# Mutating a minibinder against a VRR-NUC domain-containing protein

Target, a VRR-NUC domain-containing protein: MPNDITERDVERAFAEHGRRLGAEVLKLTSPGNAGVPDRLVLFPDGTHALVELKAPGKRPRPLQQRVFSRLAAQGHPVTVVDSKAGAQLFWARNRWRFGGGGAS

Starting minibinder: MKYLFIQFVPKNKELRKILPINSILALRESDDTFTIYYISEDDYNLEKYKDLKGKGIRISKKELEEIIKKYIKKGYKAYIVPIE

The predicted pose of the binder on its target:
Amino acid sequence: MPNDITERDVERAFAEHGRRLGAEVLKLTSPGNAGVPDRLVLFPDGTHALVELKAPGKRPRPLQQRVFSRLAAQGHPVTVVDSKAGAQLFWARNRWRFGGGGAS
Amino acid sequence: MKYLFIQFVPKNKELRKILPINSILALRESDDTFTIYYISEDDYNLEKYKDLKGKGIRISKKELEEIIKKYIKKGYKAYIVPIE
Repeated sequence: MPNDITERDVERAFAEHGRRLGAEVLKLTSPGNAGVPDRLVLFPDGTHALVELKAPGKRPRPLQQRVFSRLAAQGHPVTVVDSKAGAQLFWARNRWRFGGGGAS
Repeated sequence: MKYLFIQFVPKNKELRKILPINSILALRESDDTFTIYYISEDDYNLEKYKDLKGKGIRISKKELEEIIKKYIKKGYKAYIVPIE
């Protein structure tokens, strides 16, 4: 049964959803600095998120974990997304950053 | 739609300094009933999140509406997002 969801499948779902909402989903690289997060997400309200995309059930490697912990301690948390459902939840949890729509 | 993700965000910056963001994942069981899960700000994996909660609270549609009204009265905006 073709039930295997790859990292690429998660990446595609994540980026397509973000594009539909109007976010920028940018590949993040830093030559000489291993273990940086995969993506920088820019929201229309001027805020951002750091995101690591993984195949289902996969965790950041030990080097990545150390980097992410350091970034979080400096006020820059990294969100790990390892499923299509997790990608949906990421965008849902950040819906308020796109303006409008809230009930009061 | 299998789930509604409902997020309560303080309506202004001043309130956000003192009130946390709260979230509910609501699974529709029938036309008038839901099972709800209170979920952490830090969970971005729906499967892990379900496992961490372990239990849902069965409530009526009216009860869910009253919860939403209560948060709005406390100074929140409610964002309701369907999740497949």

All structures and binding outcomes here are computed predictions, and none has been measured.

## D43N + Y79Q

The binder's loop residue Asp43 grazes target Leu89 and Arg93, while its strand residue Tyr79 lies against target Arg95, Trp96, Gly101 and Gly102. Does D43N + Y79Q give better affinity than the starting design?

Prediction: No, poorer affinity. The variant cannot be placed reliably on the target. Glutamine may cover less surface than the tyrosine ring, though D43N could also contribute.

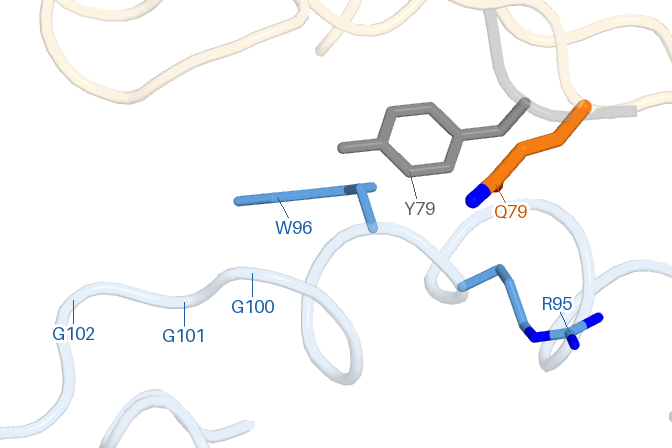
Y79Q near target Arg95, Trp96 and Gly100 to Gly102, with the old side chain gray, the new one orange and target residues blue. Only one of the repeated predictions is pictured each time, with dashes for its possible hydrogen bonds; the discussion ignores those that don't recur across predictions.

## S23Y + N45K + A78L

Binder Ser23, on a strand, brushes target Arg93, and loop residue Asn45 brushes target Leu89. Binder Ala78 shares a backbone hydrogen bond with target Ala103. Up, down or flat: where does S23Y + N45K + A78L send binding?

Prediction: Down. No dependable binding pose emerges. Each new side chain is larger, so crowding is plausible.

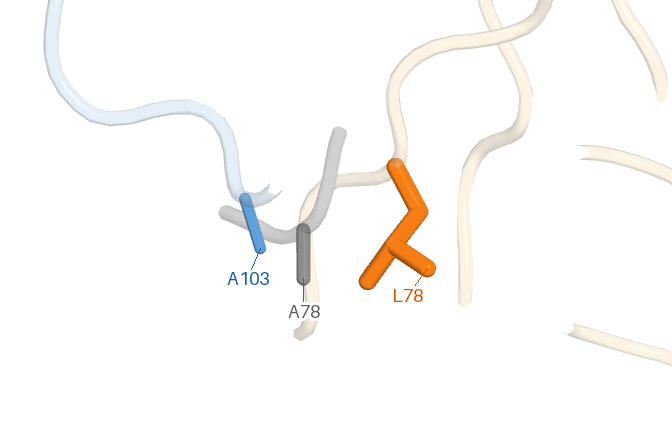
A78L beside target Ala103.

## F5K + N45W

Phe5, on the binder's first strand, rests against target Leu89, Ala92 and Arg93. Binder Asn45 just reaches that leucine. Is binding worse or better with F5K + N45W?

Prediction: Worse. The complex becomes uncertain. Lysine brings charge to a partly hydrophobic patch beside an arginine, and tryptophan adds bulk; either could be responsible.

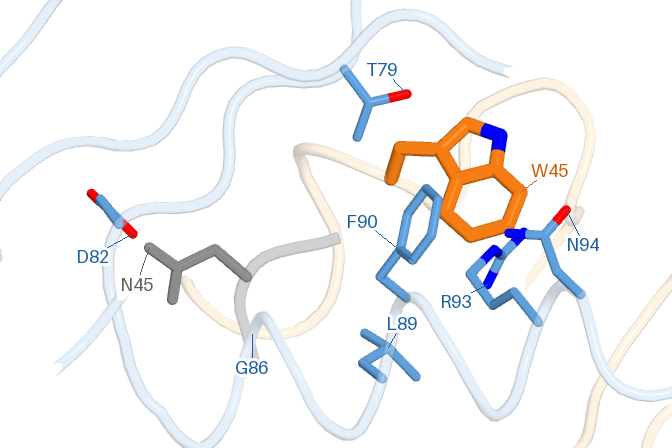
N45W overlaid on the earlier pose, near target Leu89, Phe90 and Arg93.

## K77R

Binder strand residue Lys77 touches Gly102 in the target's flexible-looking tail. Does K77R improve affinity?

Prediction: No, about equal affinity. Arginine keeps the contact and the positive charge, which probably explains the tie. The starting design remains the current lead.

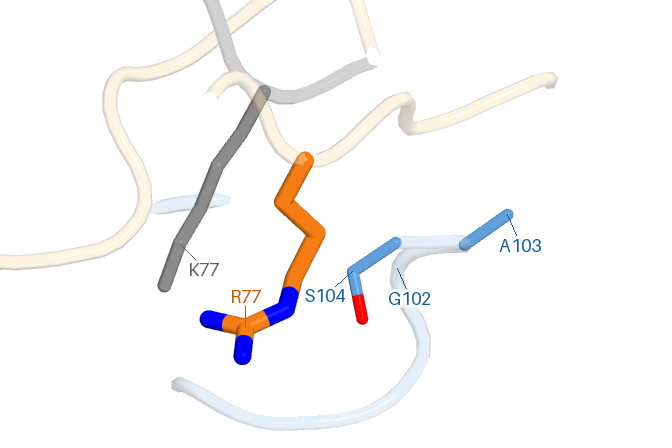
K77R beside target Gly102, Ala103 and Ser104.

## Q7R + Y44N

Binder strand residue Gln7 leans on target Arg93 and hydrogen-bonds to its backbone. Loop residue Tyr44 meets target Thr79, Phe90 and Arg93. Does Q7R + Y44N move binding up, down or nowhere?

Prediction: Up. Binder Arg7 retains glutamine's contacts and reaches target Trp96, despite bringing like charge close to Arg93. Asn44 touches the target only lightly, while binder Ile72 gains contact with target Ala103. Longer reach at position 7 or less bulk at 44 might help. Both mutations enter the current lead.

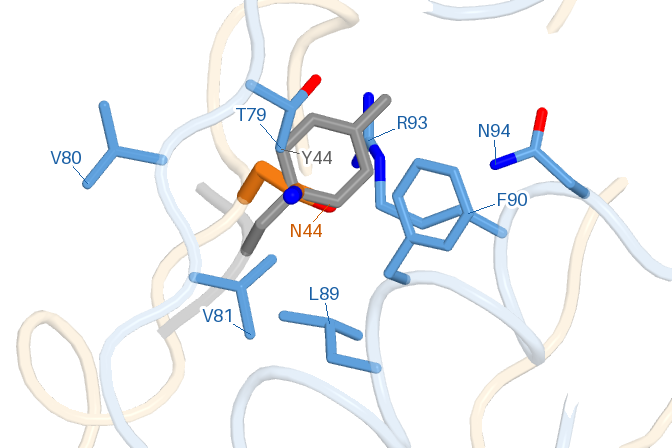
Y44N among target Thr79, Leu89, Phe90 and Arg93.

## I39F + V81S

Binder loop residue Ile39 skims target Arg93, and binder strand residue Val81 contacts target Ala92 and Arg95. Is binding worse or better with I39F + V81S?

Prediction: Better. Binder Phe39 settles against target Leu89. Ser81 keeps only the Ala92 contact, which binder Ile83 loses. The new hydrophobic pairing may outweigh these losses, though the mutations are not tested separately. Both are kept.

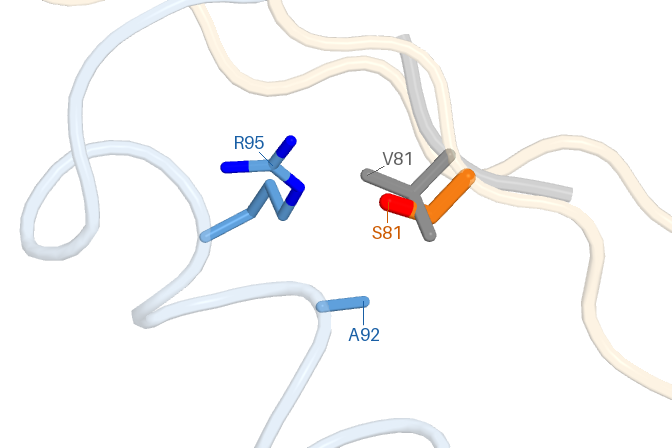
V81S beside target Ala92 and Arg95.

## E41M

Binder loop residue Glu41 forms a salt bridge with target Arg93 and also hydrogen-bonds to it through its own backbone. Does E41M give better affinity than the current lead?

Prediction: No, much poorer affinity. The variant has no convincing pose. Methionine cannot form a salt bridge, suggesting that negative charge here helps hold the loop near the arginine.

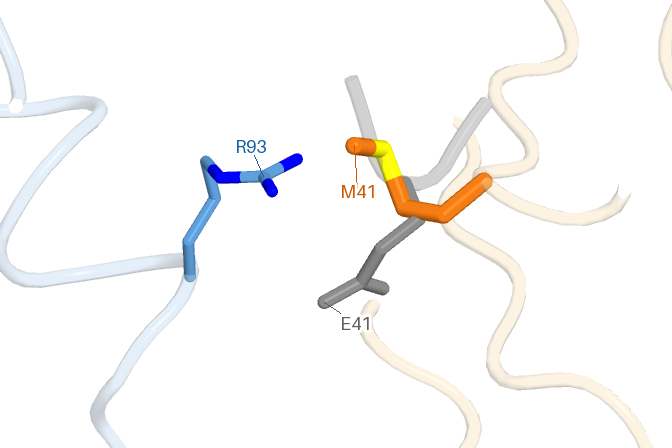
E41M overlaid on the earlier pose, beside target Arg93.

## D43S + N45Y

The backbone of binder Asp43 now hydrogen-bonds to target Arg93, and binder Asn45 still grazes target Leu89. Up, down or flat for binding with D43S + N45Y?

Prediction: Down, sharply. The binder's placement is unresolved. Serine removes a negative charge near the arginine, and tyrosine enlarges position 45. Both kinds of change appear in earlier setbacks, but never alone at these positions.

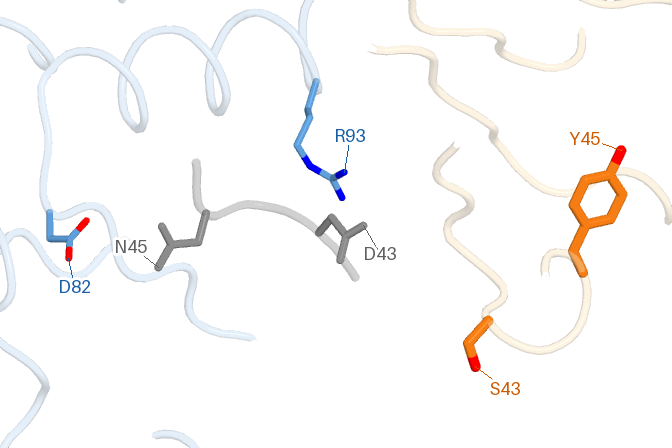
D43S + N45Y overlaid on the earlier pose, near target Asp82 and Arg93.

## S40D

Ser40, in the same binder loop, makes only glancing contact with target Arg93. Is binding worse or better with S40D?

Prediction: Better. Asp40 has no consistent target contact, although binder Leu46 now meets target Gly86. The benefit may be indirect, through loop shape or extra negative charge on the approach to target Arg93. S40D joins the current lead.

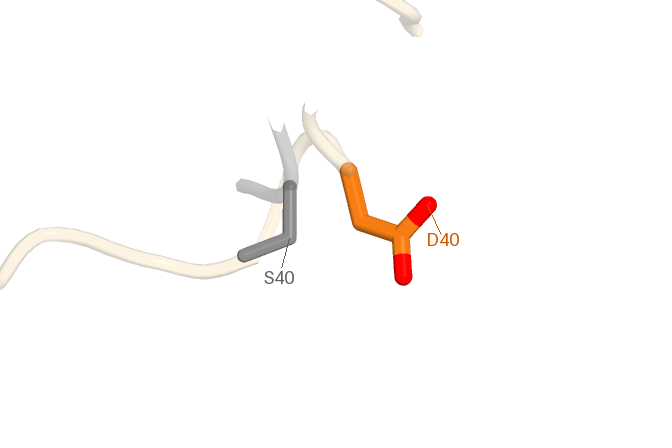
S40D, with no target residue close enough to draw.

## R7Q + D43P + I83V

Binder Arg7 lies along target Arg93 and bonds to its backbone, while binder Asp43 bonds to that arginine through its own backbone. Strand residue Ile83 touches target Gln88. Does R7Q + D43P + I83V raise affinity?

Prediction: No, far poorer affinity. Binder Gln7 preserves its contacts, Val83 shifts to target Leu89, and Ile80 gains a backbone bond to target Arg95. However, binder Pro43 and Asn44 both lack the earlier bonds to target Arg93, and Lys77 leaves target Ser104. Proline's rigid ring may distort the loop, though the other mutations could share the blame.

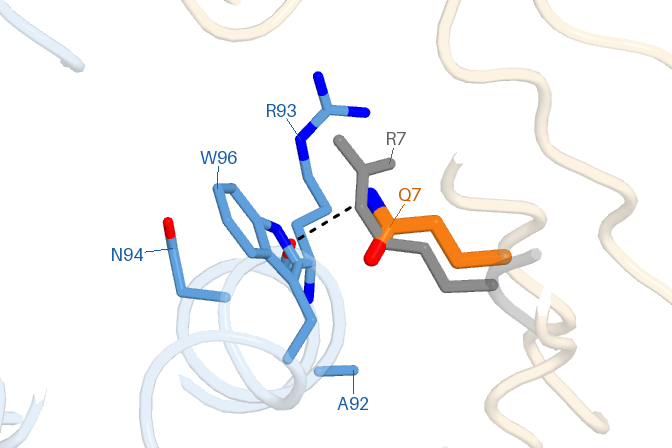
R7Q near target Ala92, Arg93, Asn94 and Trp96.

## V9L + N44M

Binder strand residue Val9 sits against target Trp96, and binder Asn44 now hydrogen-bonds to target Arg93. Does binding go up, go down or stay flat with V9L + N44M?

Prediction: Down, by a lot. No trustworthy complex results. Methionine gives up asparagine's hydrogen-bonding amide, and leucine may be too large beside the tryptophan.

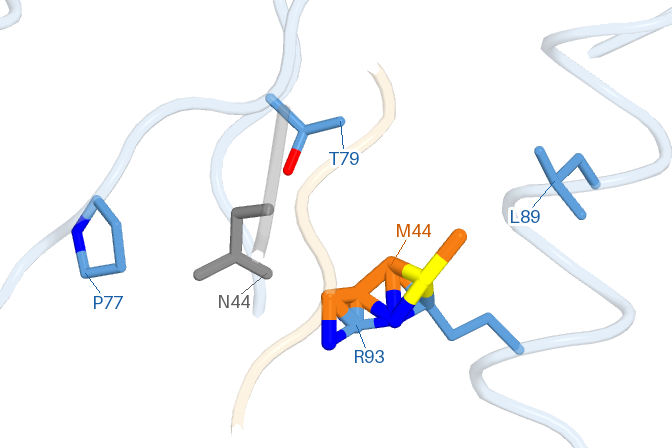
N44M near target Pro77, Thr79, Leu89 and Arg93.

## Y38P

Binder Tyr38 lies on a strand just before the loop facing target Arg93, without lasting target contact. Is binding worse or better with Y38P?

Prediction: Much worse. The variant finds no clear position on the target. Proline lacks the backbone NH used in strand pairing, so it probably disturbs the sheet supporting the loop.

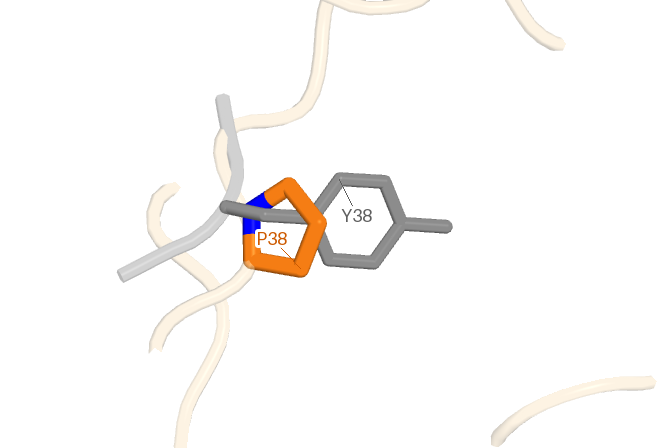
Y38P, with no target residue within drawing range.

## I6V + D51N + I59V

Binder Ile6 and Ile59 sit on strands and Asp51 on a helix, and none consistently touches the target. Does I6V + D51N + I59V give better affinity than the current lead?

Prediction: Yes, better affinity. The new residues also stay off the interface, but binder Asn44 gains contact with target Leu89 and hydrogen bonds to the backbones of Gly86 and Phe90. Binder Leu46, Tyr49 and Lys77 lose contacts with target Gly86, Leu89 and Ser104, respectively. A subtle scaffold adjustment may seat the loop better. All three mutations carry forward.

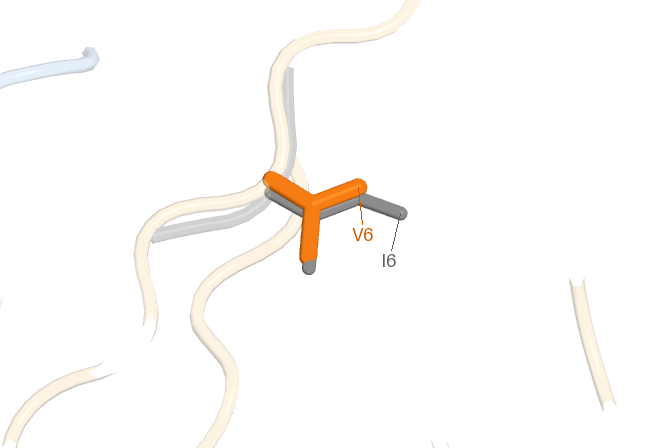
I6V, with no target residue near enough to show.

## R16W + Y79V

Binder helix residue Arg16 touches target Trp96, while binder Tyr79 spans target Arg95, Trp96, Gly101 and Gly102. Up, down or flat: what does R16W + Y79V do to binding?

Prediction: Down, steeply. Binder Trp16 still meets target Trp96, as Arg7 now does, but Val79 misses both glycines. Binder Ile72 and Lys77 also lose tail contacts, and Ile83 trades target Ala85 for Ala92. As with Y79Q, the tyrosine ring may be needed to hold the tail, though neither replacement is tested alone.

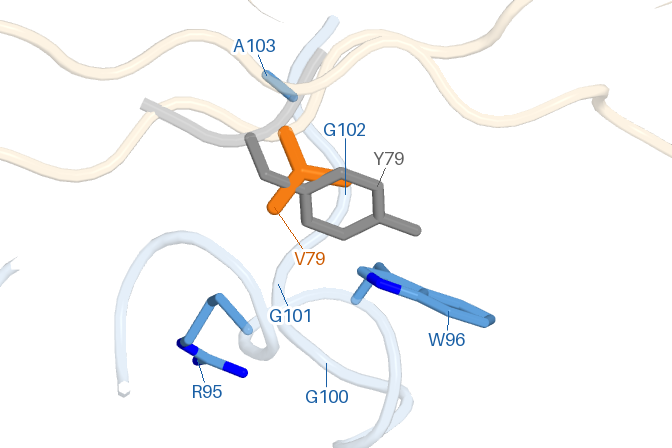
Y79V near target Arg95, Trp96 and Gly100 to Ala103.

## R16L + D42Y

Binder Arg16 rests on target Trp96, and loop residue Asp42 lightly touches target Arg93. Is binding worse or better with R16L + D42Y?

Prediction: Far worse. Binder Leu16 loses the tryptophan, and Tyr42 remains marginal. Binder Glu41 gains a backbone bond to target Arg93, but Ile83 leaves target Leu89. Removing another loop acid may hurt. So may losing arginine at 16, since the Trp16 variant also falls despite keeping its contact.

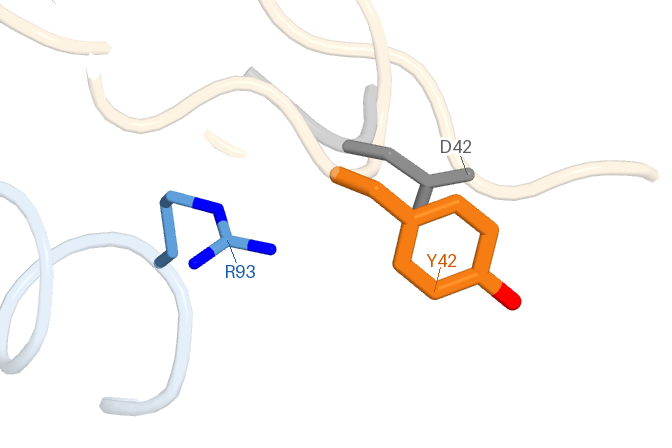
D42Y beside target Arg93.

## N44S + S81K

Binder Asn44 nestles against target Thr79, Leu89 and Phe90, hydrogen-bonding to Arg93 and the backbones of Gly86 and Phe90. Binder Ser81 touches target Ala92. Does N44S + S81K improve affinity?

Prediction: No, much poorer affinity. The pose becomes unreliable. Serine is probably too short to reproduce asparagine's network, while lysine adds length and positive charge near target Arg95.

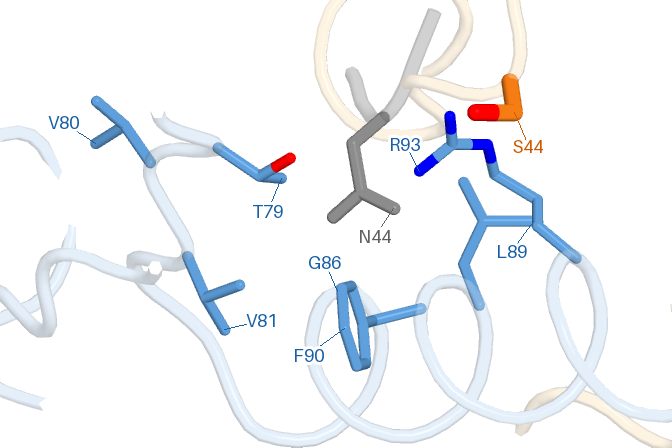
N44S overlaid on the earlier pose, near target Thr79, Gly86, Leu89, Phe90 and Arg93.

## I72K

Binder helix residue Ile72 lies against target Ala103 and Ser104. Does I72K send binding up, down or nowhere?

Prediction: Down. Lysine keeps both contacts, but binder Asp43 loses its backbone bond to target Arg93, and Ile83 loses target Ala85. The local contacts do not explain these distant changes.

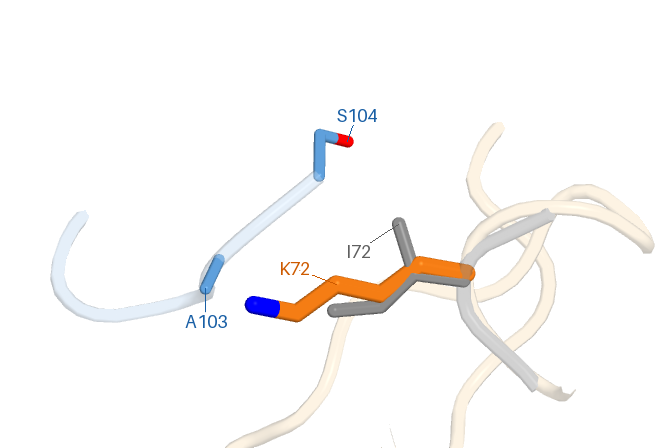
I72K beside target Ala103 and Ser104.

## What this target wants from a binder

The best design carries I6V + Q7R + I39F + S40D + Y44N + D51N + I59V + V81S. It has a confidently modelled interface and is predicted to bind far better than the start.

Final minibinder: MKYLFVRFVPKNKELRKILPINSILALRESDDTFTIYYFDEDDNNLEKYKNLKGKGIRVSKKELEEIIKKYIKKGYKAYISPIE

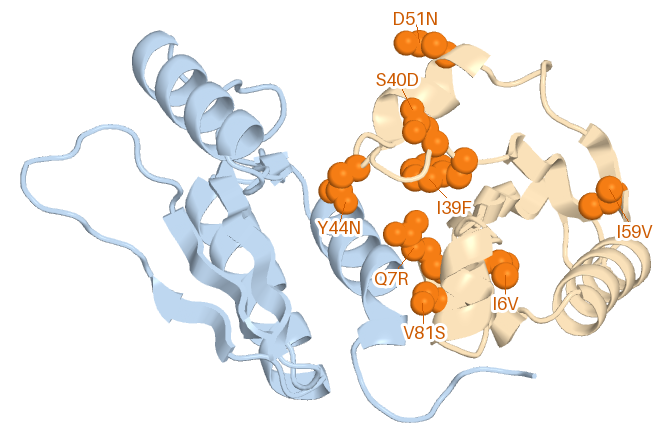
The final complex, with the target pale blue, the binder pale orange and mutated side chains as orange spheres.

The predictions favor hydrophobic cover for the target helix around Leu89 and Ala92, supplied by binder Phe5, Phe39, Leu46 and Ile83, with a small residue at 81. Binder Val9, Arg16, Ile21 and Tyr79 gather around target Trp96. The target's tail is held by that broad tyrosine ring, together with binder Ile72, Lys77 and the backbone of Ala78. Position 77 accepts lysine or arginine.

Around target Arg93, they favor an acidic binder loop from 40 to 43, especially Asp40 and Glu41. Asparagine at 44 supplies a compact amide that reaches both the arginine and the target backbone, while binder Arg7 bonds to the backbone of Arg93.

The clearest things to avoid, each tested alone, are proline at binder position 38, methionine at 41 and lysine at 72. Evidence from combined mutations also argues against proline at 43, bulk at 45, lysine at 5 or 81, and replacing Arg16, Asn44 or Tyr79.